User: The target is a response regulator from Cytophagales, with this sequence: MPQIKNVLLVDDDSASNFIAQRLLKKVNSIEHISTTLNGKEALDFVEKHQGQDTYPDLILLDINMPVMNGFEFLEHFQRFSFSGPVRIVLLTSSISPKDVETASLYNIGEFINKPLTADKVQQLVLGA

The starting minibinder is: HLTPRQRTLIGNIEAEIEIVGDPIETIRRNAGTASPARKRADADLLRRLIRTLEAQIAEFRAQ

Modelled complex:
Amino acid sequence: MPQIKNVLLVDDDSASNFIAQRLLKKVNSIEHISTTLNGKEALDFVEKHQGQDTYPDLILLDINMPVMNGFEFLEHFQRFSFSGPVRIVLLTSSISPKDVETASLYNIGEFINKPLTADKVQQLVLGA
Amino acid sequence: HLTPRQRTLIGNIEAEIEIVGDPIETIRRNAGTASPARKRADADLLRRLIRTLEAQIAEFRAQ
């Protein structure tokens, strides 16, 4: 039974990150919540924590971001070796067929419509 | 009698109300020391959280 312990939030919107942090803090299994503002920062975070106990179990990934967008992050992310499975869930204001198709190239099929809410967090945690 | 969907939406509203409280407390705590830029940022965050809450209330009302 995989529990979510380490969450990486990748979103350039500070209000979205604030809401997500508050909601995720209520989940008993979650020990660390880290926030990055673009794909480059997220890639740096993953590189720094690779092979460590703090490596993310779950990445909540916004698609549209400056510097490096969510799909650009995924292209680089697939090159890393991992000590365990990483669940990636895409955040979007609306689900487009093009984004669904692009995500499928990275074997990602989980999407959440913004904003994150208490019920969506519960579904994320319980639906593992 | 509330439906399961109505109970879910009320729970979401309750959680968002609690979240809104954090920046209000931060504003109160920092009122004497915050820079003008910090005051604007705190107010902007509060406005965005209130808009999110309003959207959740509208969804509940539509049920």

How does it sit on the target?

Expert: Two binder helices cover a hydrophobic patch formed by the target's Ala15, Phe18, Ile19 and Leu23, using binder Ile19, Pro23, Leu45, Leu49 and Thr52. Around the patch, binder Glu18, Asp22 and Arg48 form salt bridges with target Lys26, Arg22 and Asp13, respectively. Binder Thr8 and Asn12 meet the target's stretch from Thr117 to Asp119. All structures and outcomes here come from computation, not from experiment.

User: Binder Glu18 pairs with target Lys26. What does E18W do?

Expert: This mutant is predicted to bind much more weakly than the start. It has no reliable pose, so its contacts are unknown. Tryptophan cannot form the salt bridge, which may explain the loss.

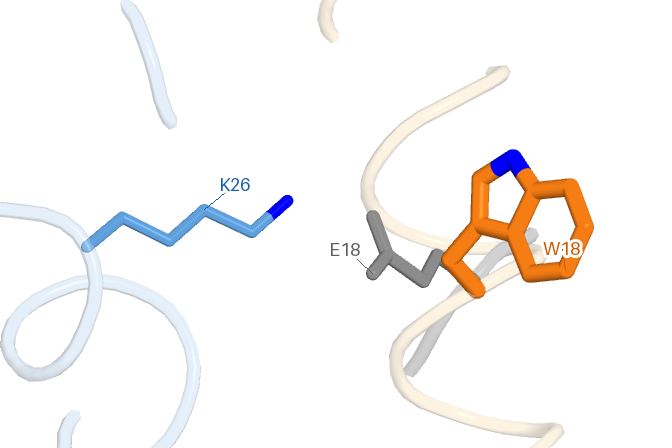
E18W is laid onto the earlier pose beside target Lys26, with the old side chain gray, the new one orange and the target residue blue. Only one of the repeated predictions is pictured each time, with dashes for its possible hydrogen bonds; the description keeps to bonds found in a majority of the models.

User: What about E16M? Binder Glu16 only grazes target Ile19.

Expert: The edit is predicted to be very helpful, and this mutant becomes the running best. Met16 rests against target Ile19, while the binder's own Ile19 loses contact with that residue. A flexible, nonpolar side chain probably suits this hydrophobic spot better than a carboxylate does.

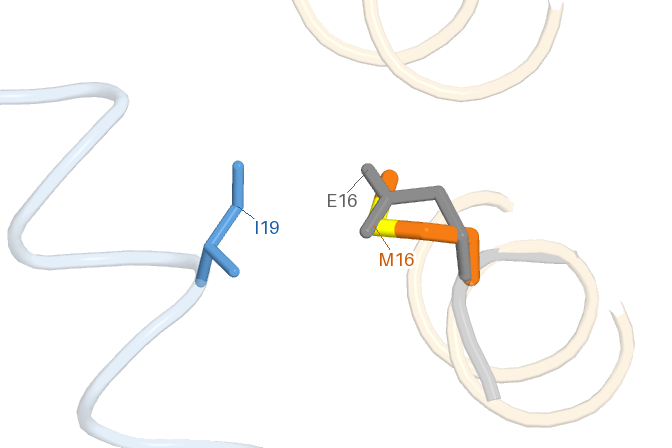
E16M is shown with target Ile19.

User: Suppose E18Q, R48Q and Q56N come together. Binder Glu18 pairs with target Lys26, Arg48 meets target Asp13 and Ala15, and Gln56 brushes target Thr117.

Expert: They are predicted to destabilize the complex greatly, so the running best stays. The binder takes a different pose, in which Gln18 has no lasting contact, Gln48 lies against target Phe18 and Asn56 skims target Ala15. Losing both salt bridges is a plausible cause, though this mutant cannot separate the edits.

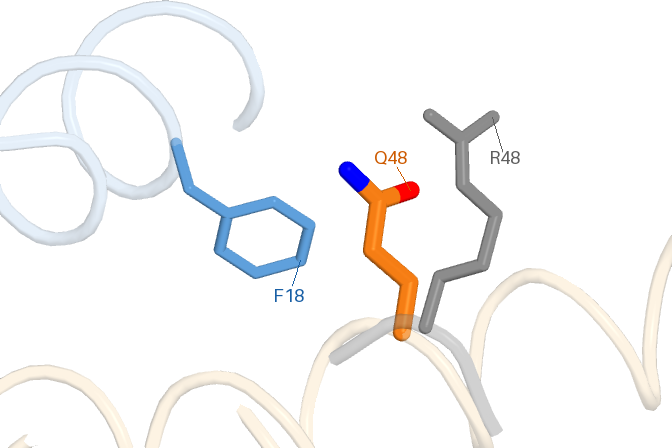
R48Q is shown with target Phe18, with the old binder laid onto the new pose.

User: Binder Leu49 sits against target Phe18 and Ile19. How does L49D fare?

Expert: It is expected to be a weaker binder than the running best. The pose changes, and Asp49 forms a salt bridge with target Arg22. That pairing apparently does not repay the lost hydrophobic packing.

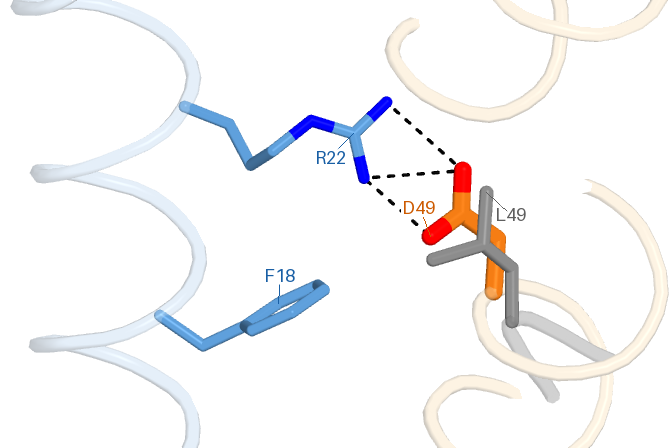
L49D is shown with target Phe18 and Arg22, with the old binder laid onto the new pose.

User: And D22N, L45P and L49F? All three original residues touch target Phe18. Binder Asp22 also pairs with target Arg22, Leu45 meets target Ala15, and Leu49 meets target Ile19.

Expert: The combination is predicted to be very harmful and is dropped. No dependable pose emerges. Proline may disrupt the binder's second helix, asparagine removes a charge and phenylalanine may crowd the patch, but the blame cannot be assigned.

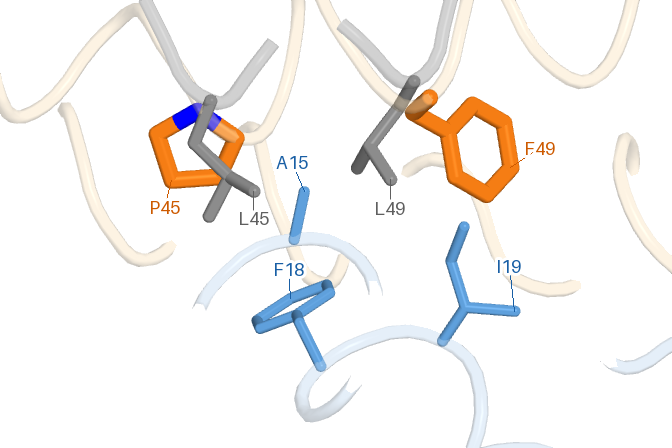
L49F and L45P are laid onto the earlier pose near target Ala15, Phe18 and Ile19.

User: What if E18L puts leucine in place of the glutamate that pairs with target Lys26?

Expert: The mutant is predicted to bind far more weakly than the running best. The pose shifts, and Leu18 hardly reaches target Lys26. Together with E18W, this suggests that the position needs its negative charge.

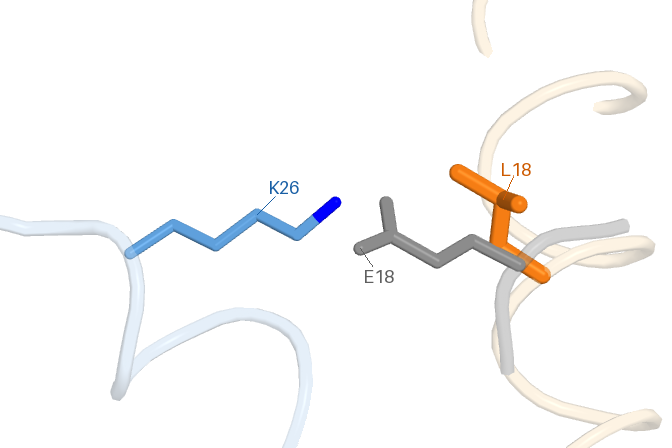
E18L is shown with target Lys26.

User: How about T8M, I19V and Q56E? Binder Thr8 touches target Asp119, Gln56 grazes target Thr117, and binder Ile19 lies against target Phe18, Arg22 and Leu23.

Expert: A much weaker binder is expected, and the edits are not kept. The pose is too uncertain to read contacts from. Valine may fill the patch less well than isoleucine, although either other edit could be responsible.

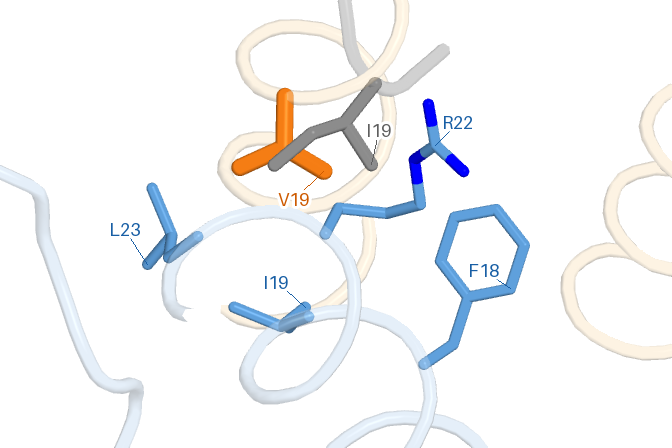
The binder's I19V is shown with target Phe18, Ile19, Arg22 and Leu23.

User: Consider T8I, T52I and Q56M. Binder Thr8 touches target Asp119, Thr52 meets target Ile19 and Pro115, and Gln56 brushes target Thr117.

Expert: Together they are predicted to stabilize the complex, and they join E16M in the running best. Ile8 still touches target Asp119, Ile52 keeps only target Pro115, and Met56 skims target Pro115 and Thr117. More nonpolar surface near that proline may help, but the contacts show no clear gain, and no single edit can take the credit.

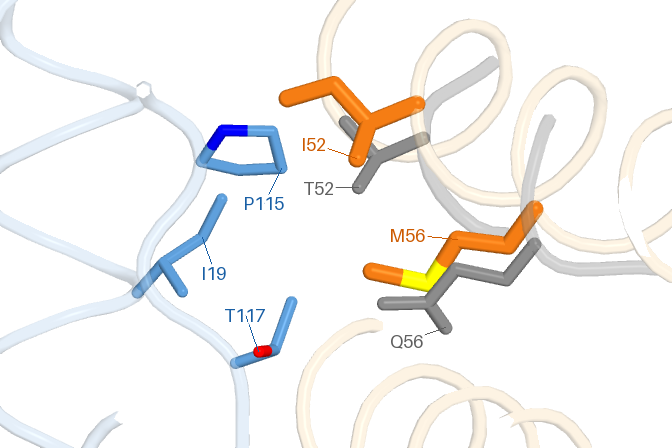
T52I and Q56M are shown with target Ile19, Pro115 and Thr117.

User: What do N12R, D22L and P23K do? Binder Asn12 touches target Thr117 and hydrogen-bonds to target Ala118 and Asp119. Binder Asp22 and Pro23 touch target Phe18, and Asp22 pairs with target Arg22.

Expert: They are predicted to destabilize the complex severely, leaving the running best unchanged. There is no trustworthy pose. Arginine may be too long for Asn12's hydrogen bonds, while the other edits remove an acid and add a positive charge near target Arg22. Any of these could contribute.

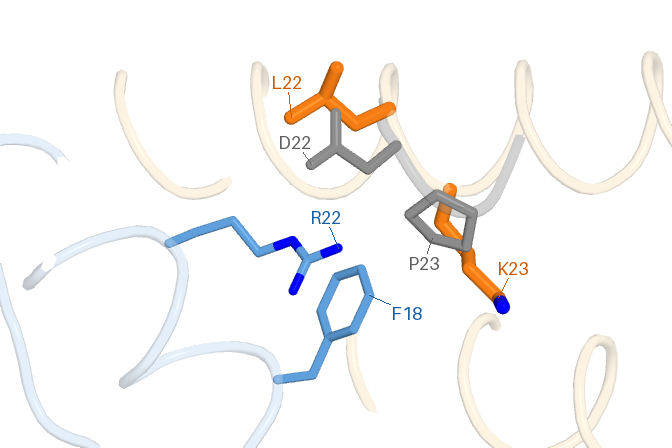
D22L and P23K are laid onto the earlier pose near target Phe18 and Arg22.

User: Binder Ile8 rests against target Asp119. What happens with I8H?

Expert: The edit is predicted to be harmful, so Ile8 stays. His8 makes only glancing contact with target Asp119. Histidine can in principle pair with an aspartate, but here it seems to give up packing without gaining a bond.

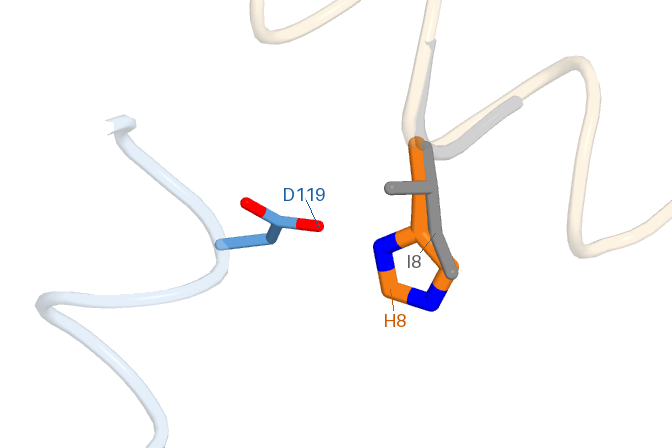
I8H is shown with target Asp119.

User: And N12Q? Binder Asn12 touches target Thr117 and hydrogen-bonds to the backbone of target Ala118 and Asp119, as well as to the Asp119 side chain.

Expert: This mutant is expected to be a far weaker binder than the running best. Gln12 still touches target Thr117 but makes none of those hydrogen bonds. Elsewhere, binder Ile8 loses target Asp119, Arg48 loses a hydrogen bond to target Ser14, and Leu49 gains target Ala15. The extra methylene probably carries the amide out of register with the target backbone.

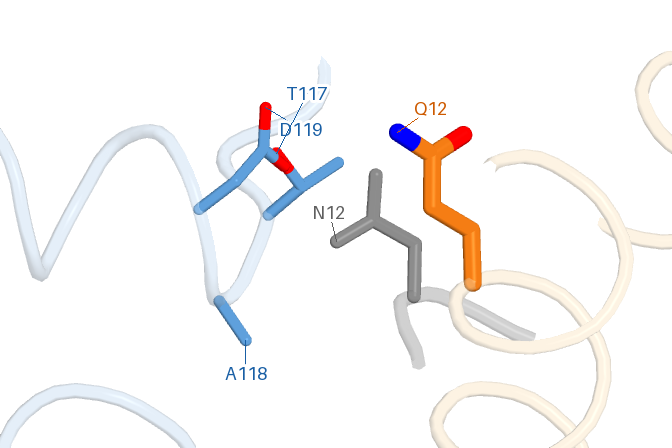
N12Q is shown with target Thr117, Ala118 and Asp119.

User: Binder Pro23 lies against target Phe18. What does P23M do?

Expert: The mutant is predicted to bind more tightly and becomes the running best. Met23 also contacts target Phe18, while binder Arg48 loses its hydrogen bond to target Ser14. Methionine may fit the ring better or suit the helix better than proline, but the contacts do not settle it.

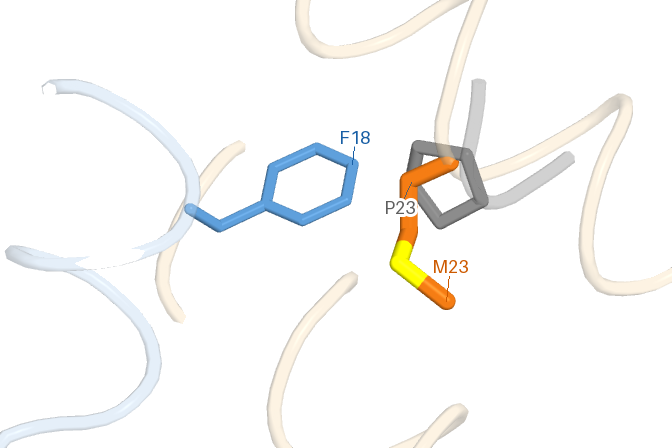
P23M is shown with target Phe18.

User: What about N12D, at the asparagine that touches target Thr117 and bonds to target Ala118 and Asp119?

Expert: It is predicted to be harmless but brings no clear gain, so Asn12 stays. Asp12 keeps the contact with target Thr117 and the backbone hydrogen bonds, losing only the bond to the side chain of target Asp119. Set beside N12Q, this suggests that length and backbone bonding matter more here than charge.

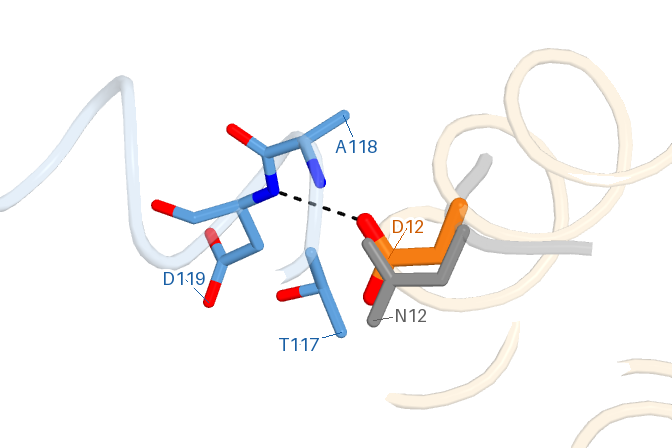
N12D is shown with target Thr117, Ala118 and Asp119.

User: How do G21E, M23L and R48Q fare? Binder Gly21 has no lasting target contact, Met23 touches target Phe18, and Arg48 meets target Asp13 and Ala15.

Expert: The mutant is predicted to bind about as tightly as the running best, which is retained. Glu21 makes no consistent contact, Leu23 touches target Phe18, and Gln48 keeps target Ala15 without the salt bridge. That bridge therefore looks dispensable, unless the other edits compensate. This also points toward E18Q or Q56N as the trouble in the earlier mutant containing R48Q.

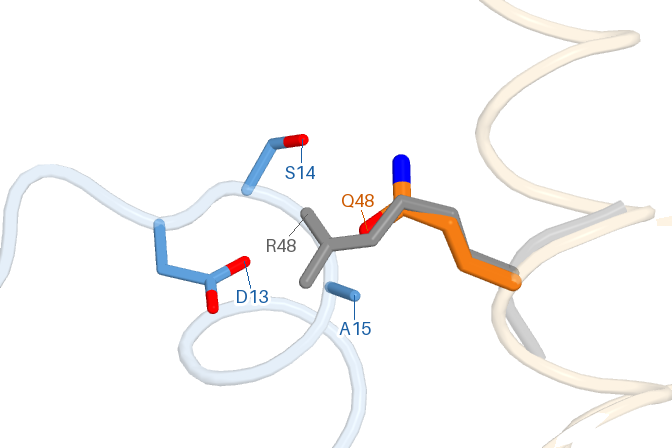
R48Q is shown with target Asp13, Ser14 and Ala15.

User: Binder Leu49 now touches target Ala15, Phe18 and Ile19. What does L49A do?

Expert: The edit is predicted to be very harmful, and Leu49 stays. Ala49 has no stable contact with the target, presumably because it is too short. As with L49D, the likely cost is lost hydrophobic packing.

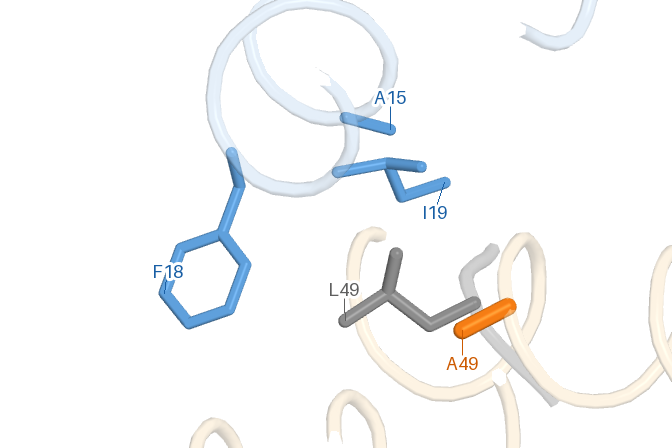
L49A is shown with target Ala15, Phe18 and Ile19.

User: Binder Leu45 touches target Ala15 and Phe18. How about L45F?

Expert: It is predicted to bind more weakly than the running best. Phe45 keeps both contacts and adds target Ser14, so lost contacts do not explain the result. The rigid ring may simply fit less comfortably than leucine.

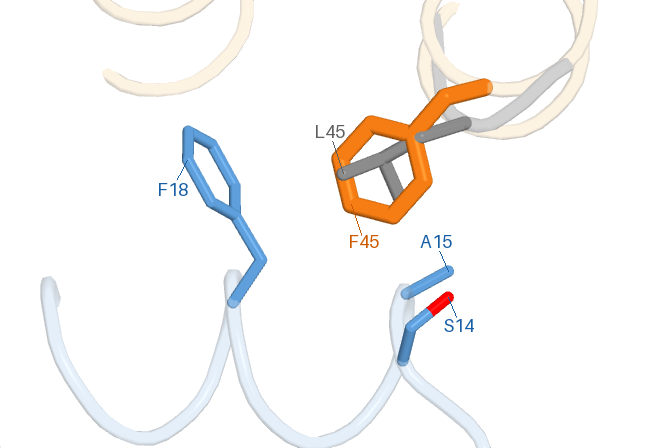
L45F is shown with target Ser14, Ala15 and Phe18.

User: Which design is best overall?

Expert: It carries T8I, E16M, P23M, T52I and Q56M. Its interface is modelled with confidence, and it is expected to be a much stronger binder than the start. Its sequence is: HLTPRQRILIGNIEAMIEIVGDMIETIRRNAGTASPARKRADADLLRRLIRILEAMIAEFRAQ

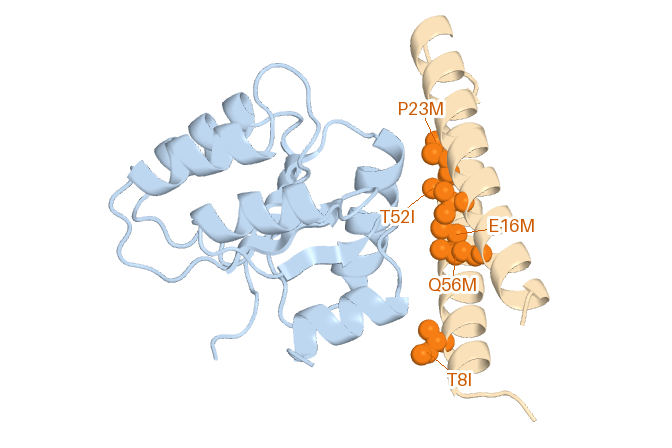
The whole final complex is shown with the target pale blue, the binder pale orange and the side chains that differ from the start as orange spheres.

User: What does this target want from a binder?

Expert: The predictions favor nonpolar side chains over target Ala15, Phe18, Ile19 and Leu23. On the binder, that means methionine at 16, methionine or perhaps leucine at 23, and leucine at 45 and 49, around a central Ile19 that is never edited alone. Binder Ile8, Ile52 and Met56 are favored as a group.

They also favor two polar anchors: binder Glu18 facing target Lys26, and a short asparagine or aspartate at binder position 12 bonding to the backbone of target Ala118 and Asp119. The salt bridge from binder Arg48 seems less important.

The predictions argue against removing the binder's charge at 18, lengthening the side chain at 12, putting a small or acidic residue at 49, or using histidine at 8 or phenylalanine at 45.